# Substitutions in a minibinder against a bacterial YdhG-like domain-containing protein

Target, the YdhG-like protein: MRKPAKSAVAKKSKSADNKTKPTDADVQAFIAKVANPQRRKDAEILFDLMKKTTGLQPKMWGPSIIGFGSYHYKYESGREGDMCMTGFSPRAAALVVYLIGGVPRTDPLWGTLGKHRLGGSCLYVSKIADIDLSVLEKLIVKSVAYMKKTYQTGA

Starting 63-residue minibinder: QSFEEEFEEALEFQIVFFMPRLSERQAERFERDIRRSFRRLMKEGPTDEELDRLYEAHEKKYQ

Folding the sequences together gives this model.
């Protein structure tokens, strides 16, 4: 059982400088620590798929997000920062795939993907065996293409 | 790093990760609402699953 850290610092929003810029080794170490064997195996599959699909090296974004690439966002208020273009997290309740560019809910790919849930840019999957990986690959491609068209992006 | 610091760091990345598809007004509402729920949940000593459910519940509001 965990207790959260209290917020100790006042200013987090205006100039988003990520606290962590981890190496590939940190990502592989994180996957190796995933306790549930099926979730760990699924994370390895998704890692390989996203690395191949994006052509990018993975990095840890915070304690649990495995991300690929980066993009810069800026709101009218001046709030700005960097975040991964796409990625995933092998969470306790689900595998969460981050399709930040989004794919419209009307896209027929959703009907062929297999068992999933959606919440904003998040795709929730209980296990990789429930979905068609070739369809997932197409969704990732579409989402990344949107990000590259819309934002200043990097590796 | 303490468990509390890990949870706060995780929340911060979830907020920043989710915001860019939202309008600025929506992002402000999302951030305010999820931080309020998070503070309440943390007083109860949540499991990782309970935290995941909190994230999903707030994210689903913005389809």
């Amino acid at each position: 059982m965990r207790k959260p850290a209290k917020s100790a610092v006042a200013k987090k929003s205006k100039s988003a400088d990520n606290k962590t810029k981890p190496t590939d080794a940190d990502v592989q170490a994180f996957i190796a620590k995933v306790a549930n064997p099926q979730r760990r195996k699924d994370a390895e599959i998704l890692f390989d798929l996203m690395k191949k699909t994006t052509g990018l090296q993975p990095k840890m974004w915070g304690p649990s997000i495995i991300g690929f690439g980066s993009y810069h966002y800026k709101y009218e208020s001046g709030r700005e920062g960097d975040m991964c273009m796409t990625g995933f997290s092998p969470r306790a309740a689900a595998l969460v795939v981050y399709l930040i560019g989004g794919v419209p809910r009307t896209d027929p790919l959703w009907g062929t993907l297999g068992k999933h849930r959606l919440g904003g840019s998040c795709l929730y999957v209980s296990k990789i065996a429930d979905i068609d990986l070739s369809v997932l690959e197409k969704l990732i491609v579409k989402s990344v293409a949107y990000m590259k068209k819309t934002y200043q992006t990097g590796a | 790093q303490s468990f509390e610091e890990e949870f706060e760091e995780a929340l911060e990345f979830q907020i920043v990760f989710f915001m860019p598809r939202l309008s600025e007004r929506q992002a402000e509402r999302f951030e305010r609402d999820i931080r309020r729920s998070f503070r309440r949940l943390m007083k109860e000593g949540p499991t990782d699953e309970e935290l995941d459910r909190l994230y999903e519940a707030h994210e689903k509001k913005y389809q």

The binder's first helix lies across a largely hydrophobic target surface that includes Pro63, Tyr73, Met83, Tyr98 and Ile100. Its second helix reaches target Tyr75 and Arg79, and its third meets target Arg91, Arg117 and Tyr124.

All structures and binding outcomes here are predictions, with nothing measured. Each mutant is compared with the parent sequence, meaning the best design so far.

## A10M and F18M

A10M with F18M is expected to enhance affinity greatly. In helix 1, binder Ala10 only grazes target Pro63, whereas methionine packs against target Pro63, Ile65 and Arg91, plausibly filling empty space. Position 18 keeps its contact with target Gly120. The pose also shifts, and neither substitution can take sole credit. Both carry forward.

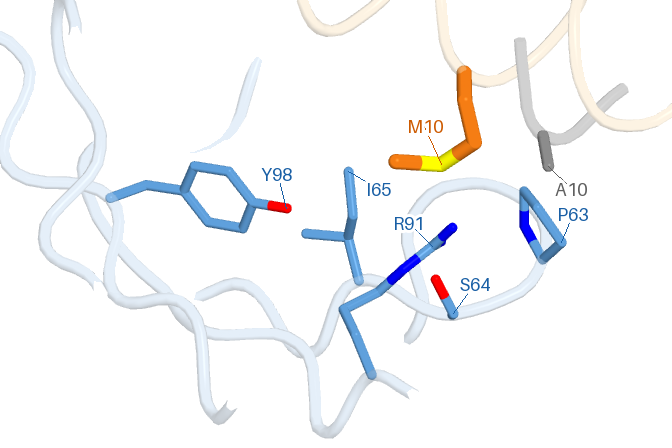
A10M, with the old side chain gray, the new one orange, and target residues including Pro63, Ile65 and Arg91 blue. Each close-up shows one of several predicted models, with close polar atoms joined by dashes; some don't hold up in repeat predictions, and the text doesn't count them.

## M18F, P20I and R21F

Predicted affinity falls sharply with M18F, P20I and R21F. Position 18 still touches target Gly120, and in the following binder loop Ile20 reaches more of the target than proline does. However, phenylalanine loses binder Arg21's hydrogen bonds to target Leu99, Gly120 and Ser121, which extra packing may not repay.

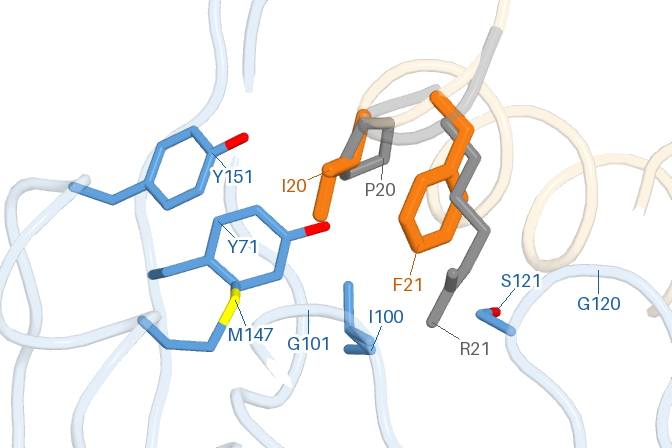
R21F and P20I beside target Tyr71, Ile100, Ser121 and Tyr151.

## D48Q and D52I

The helix 3 pair D48Q and D52I is computed to be very unfavorable. Position 48 stays marginal. Binder Asp52 forms a salt bridge with target Arg91 and hydrogen bonds to the backbone of target Ala92 and Ala93. Isoleucine can do neither, and rests against target Tyr124 in a shifted pose.

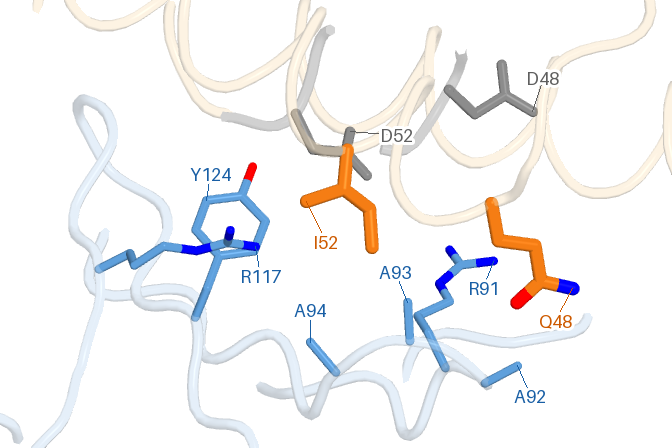
D52I and D48Q near target Arg91, Ala92, Ala93 and Tyr124.

## P20L and E56Y

With P20L and E56Y, the mutant is expected to be a much weaker binder. Leucine adds contacts with target Tyr71 and Tyr151. In helix 3, though, tyrosine gives up binder Glu56's salt bridge to target Arg117 and finds no lasting partner, a likely cost.

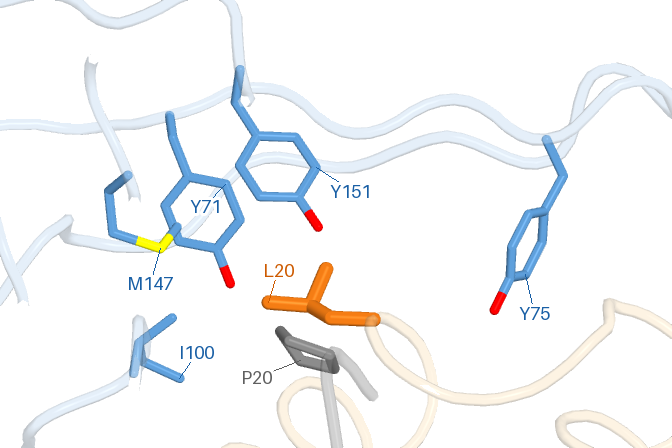
P20L among target Tyr71, Ile100 and Tyr151.

## M10Y, R21K and E59I

Together, M10Y, R21K and E59I are expected to reduce affinity greatly. The pose moves, and binder Tyr10 contacts target Cys122 and Tyr124 instead of methionine's partners. Binder Lys21 and Ile59 both disengage, the latter losing helix 3 hydrogen bonds to target Gly120 and Tyr124. Any of these changes could contribute.

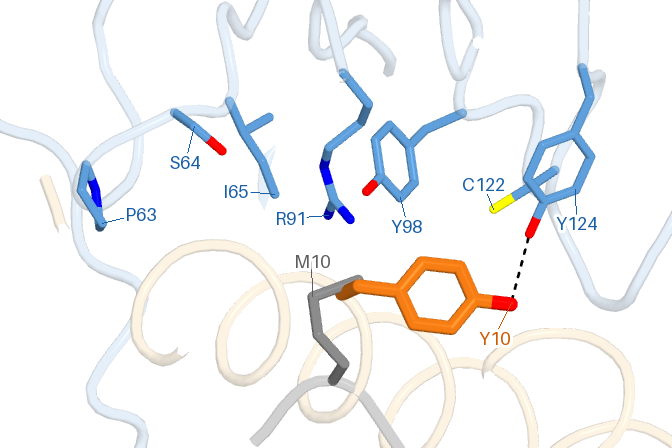
M10Y with target Pro63, Ile65, Arg91, Cys122 and Tyr124.

## I15D and P20L

I15D plus P20L is far less likely to bind, by the model. No reliable pose emerges, so contacts cannot explain this. Binder Ile15 only brushes target Arg79, but aspartate is a poor helix former and might destabilize helix 1.

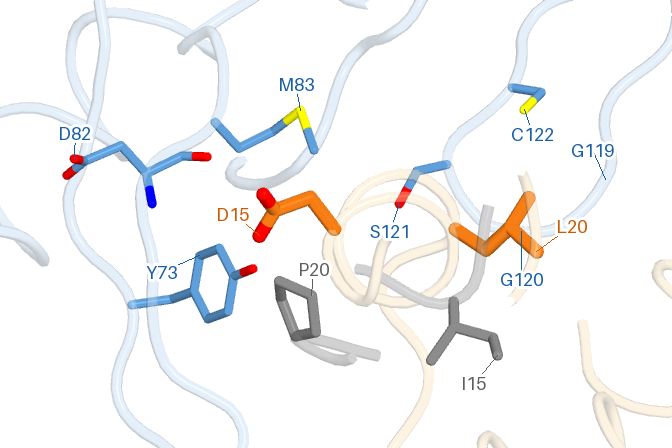
P20L and I15D overlaid on the parent pose, with target Tyr73, Met83 and Gly120.

## F13M and M19I

Predicted affinity is essentially unchanged by F13M and M19I, so the parent sequence stays. In helix 1, binder Met13 retains packing against target Trp61, Ile65 and Met83, while binder Ile19 keeps target Tyr75 and adds Tyr73. Both positions seem to tolerate another hydrophobic residue, although opposing effects could cancel.

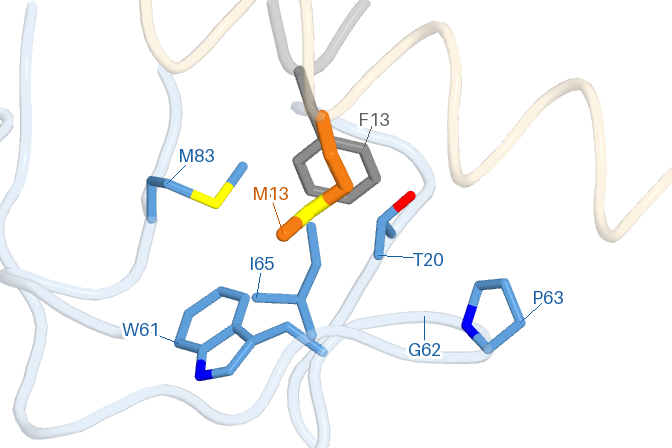
F13M beside target Thr20, Trp61, Ile65 and Met83.

## E24N, Y62D and Q63Y

Combining E24N, Y62D and Q63Y is computed to be highly unfavorable, and the binder's placement becomes uncertain. In the parent sequence, Glu24 of helix 2 sits near target Glu76, while the terminal Tyr62 and Gln63 hydrogen-bond to target Gly120 and Arg105, respectively. Disturbing that tail may outweigh any relief of charge repulsion.

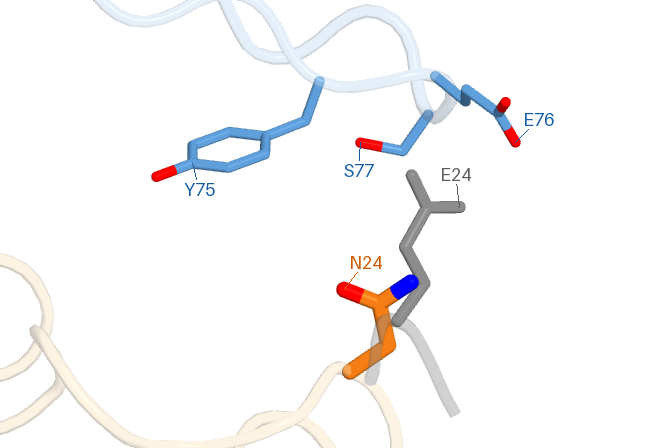
E24N overlaid on the parent pose, near target Tyr75, Glu76 and Ser77.

## M18S and D48M

M18S and D48M are expected to reduce affinity. Serine loses binder Met18's packing against target Gly120, probably because it is too short. Binder Met48 only skims target Arg91 and Ala92, offering little in return.

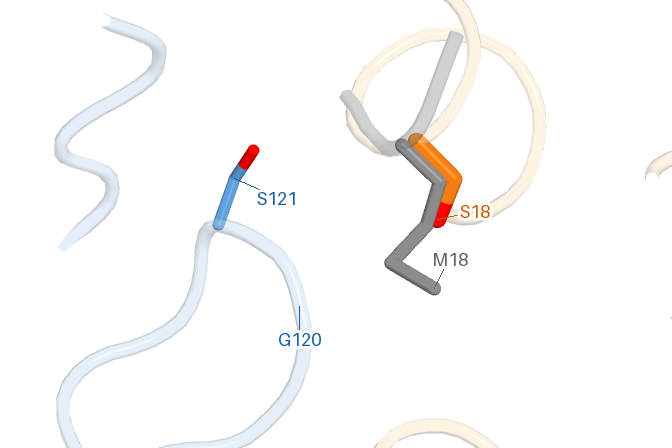
M18S beside target Gly120 and Ser121.

## E49M and D52I

The mutant carrying E49M and D52I is expected to be a weaker binder. Position 49 in helix 3 loosens its contact with target Ala93, and binder Ile52 again forfeits aspartate's salt bridge and hydrogen bonds. Two losses sharing D52I suggest that the aspartate matters, though neither isolates it.

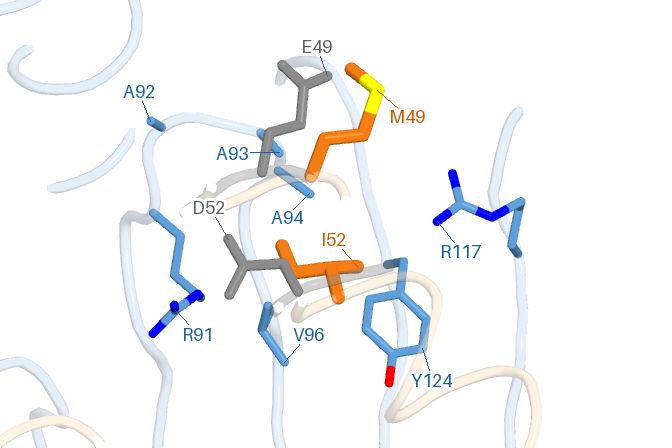
D52I and E49M near target Arg91, Ala93 and Tyr124.

## P20A and Y62A

P20A with Y62A makes binding much less likely, by the model, and leaves no dependable pose. Binder Pro20 normally rests on target Ile100, and binder Tyr62 bonds backbone to backbone with target Gly120. Alanine could still make that bond, so lost loop rigidity or internal packing may be responsible.

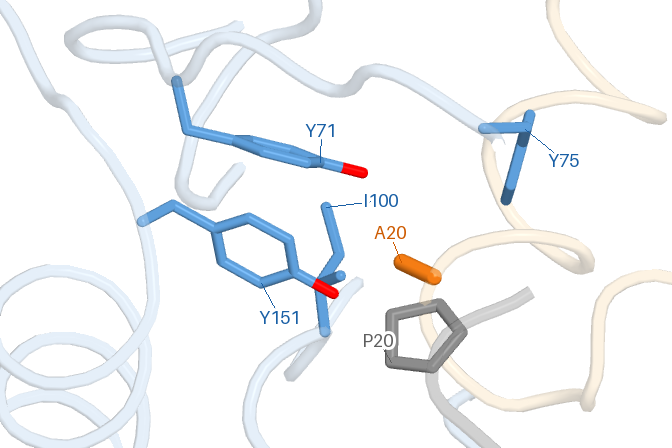
P20A with target Tyr71, Tyr75, Ile100 and Tyr151.

## E6D and E56P

Predicted affinity falls steeply with E6D and E56P, and the complex cannot be modelled with confidence. The original glutamates form salt bridges with target Arg91 and Arg117, respectively. Aspartate has less reach from helix 1, while proline removes a charge and probably distorts helix 3.

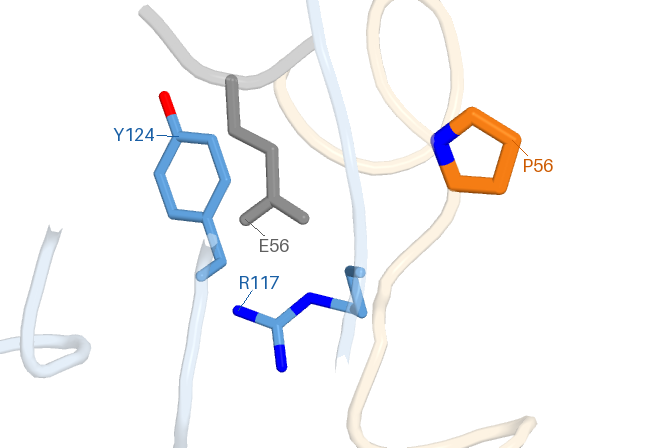
E56P overlaid on the parent pose, beside target Arg117 and Tyr124.

## F17D and R21M

F17D and R21M are computed to be strongly unfavorable, with no trustworthy pose. Binder Phe17 in helix 1 sits among target Ile65, Met83, Cys84, Tyr98 and Ile100, where burying a charge should be costly. Methionine also lacks the hydrogen-bond donors of binder Arg21's side chain.

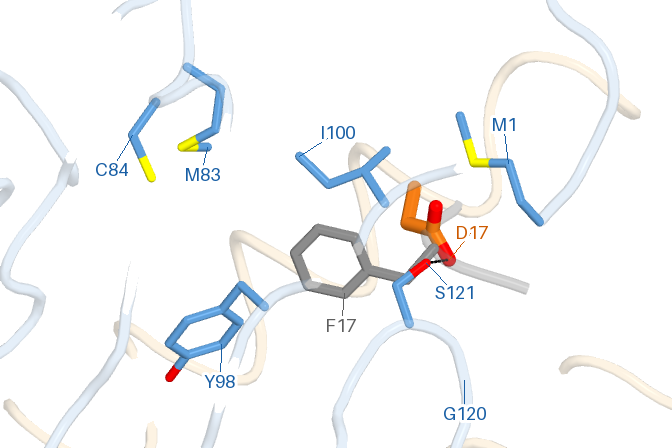
F17D among target Met83, Cys84, Tyr98 and Ile100.

## F17I and K60E

Predicted affinity rises with F17I and K60E. Binder Ile17 touches less of the target but stays against Tyr98 and Ile100. In helix 3, binder Lys60 lies near the similarly charged target Arg117, whereas glutamate just grazes target Leu118 and Gly119. Relief of repulsion is a plausible cause, though the pose also shifts. Both substitutions join the parent sequence.

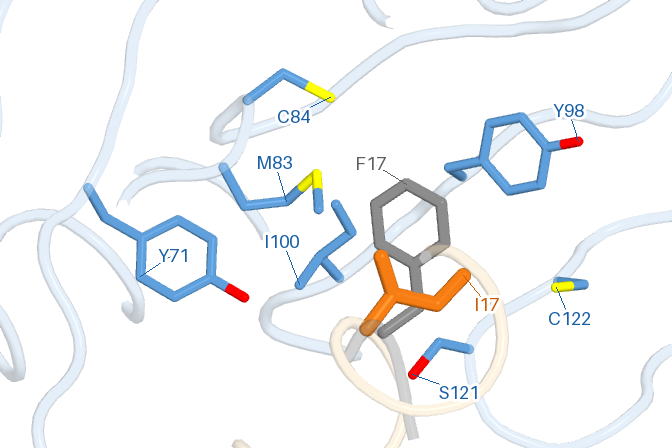
F17I with target Met83, Tyr98, Ile100 and Ser121.

## F7A and D48E

F7A with D48E is computed to be favorable, and both are kept. Position 7 in helix 1 has no persistent target contact either way. Binder Asp48 hardly reaches target Arg91, but glutamate, one carbon longer, forms a salt bridge with it and a hydrogen bond to the backbone of target Ala92. That reach is the likelier explanation.

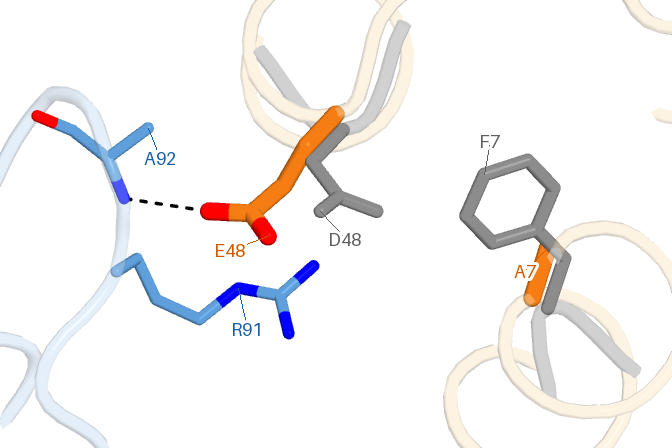
D48E and F7A, shown with target Arg91 and Ala92.

## F13L, R21N and E24N

With F13L, R21N and E24N, the mutant is expected to be a stronger binder. Leucine keeps contact with target Ile65 and Met83 but loses Cys84 and Tyr98. Binder Arg21 is only loosely engaged in this parent sequence, whereas Asn21 hydrogen-bonds to target Ser121 and the Ile100 backbone. Binder Asn24 replaces likely repulsion from target Glu76 with a hydrogen bond. All three carry forward, their separate effects unresolved.

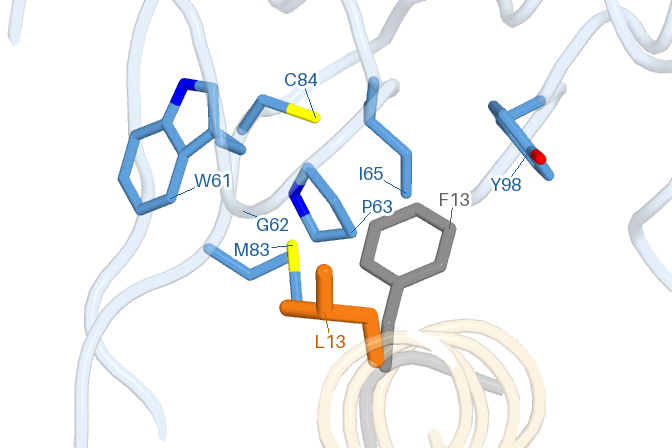
F13L beside target Ile65, Met83, Cys84 and Tyr98.

## What the predictions favor

Best design overall: QSFEEEAEEMLELQIVIMMPNLSNRQAERFERDIRRSFRRLMKEGPTEEELDRLYEAHEEKYQ

It carries F7A, A10M, F13L, F17I, F18M, R21N, E24N, D48E and K60E, and its predicted binding is far better than the starting design's.

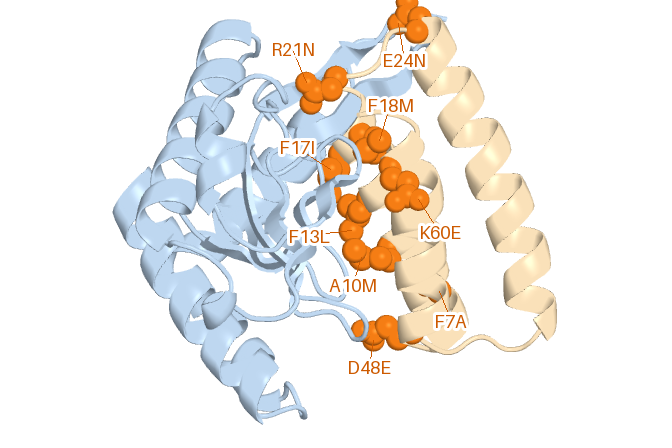
The final complex, with the target pale blue, the binder pale orange and side chains that differ from the start as orange spheres.

On binder helix 1, the predictions favor hydrophobic side chains at 10, 13, 16, 17, 18 and 19, covering the surface around target Ile65, Met83 and Ile100. These need not be aromatic. Just beyond, they favor Pro20 and neutral hydrogen-bonding residues at binder positions 21 and 24.

On helix 3 they favor acids: binder Glu48 and Asp52 against target Arg91, Glu56 against target Arg117, and Glu59 against target Tyr124. The binder's Tyr62 and Gln63 complete the hydrogen bonding.

The predictions disfavor mutants with aspartate at 15 or 17, serine at 18, replacements for Pro20 or Tyr62, or loss of the acids at 52, 56 or 59. Like charges near target Glu76 and Arg117 also seem best avoided. Because every mutant combines substitutions, these preferences remain inferences.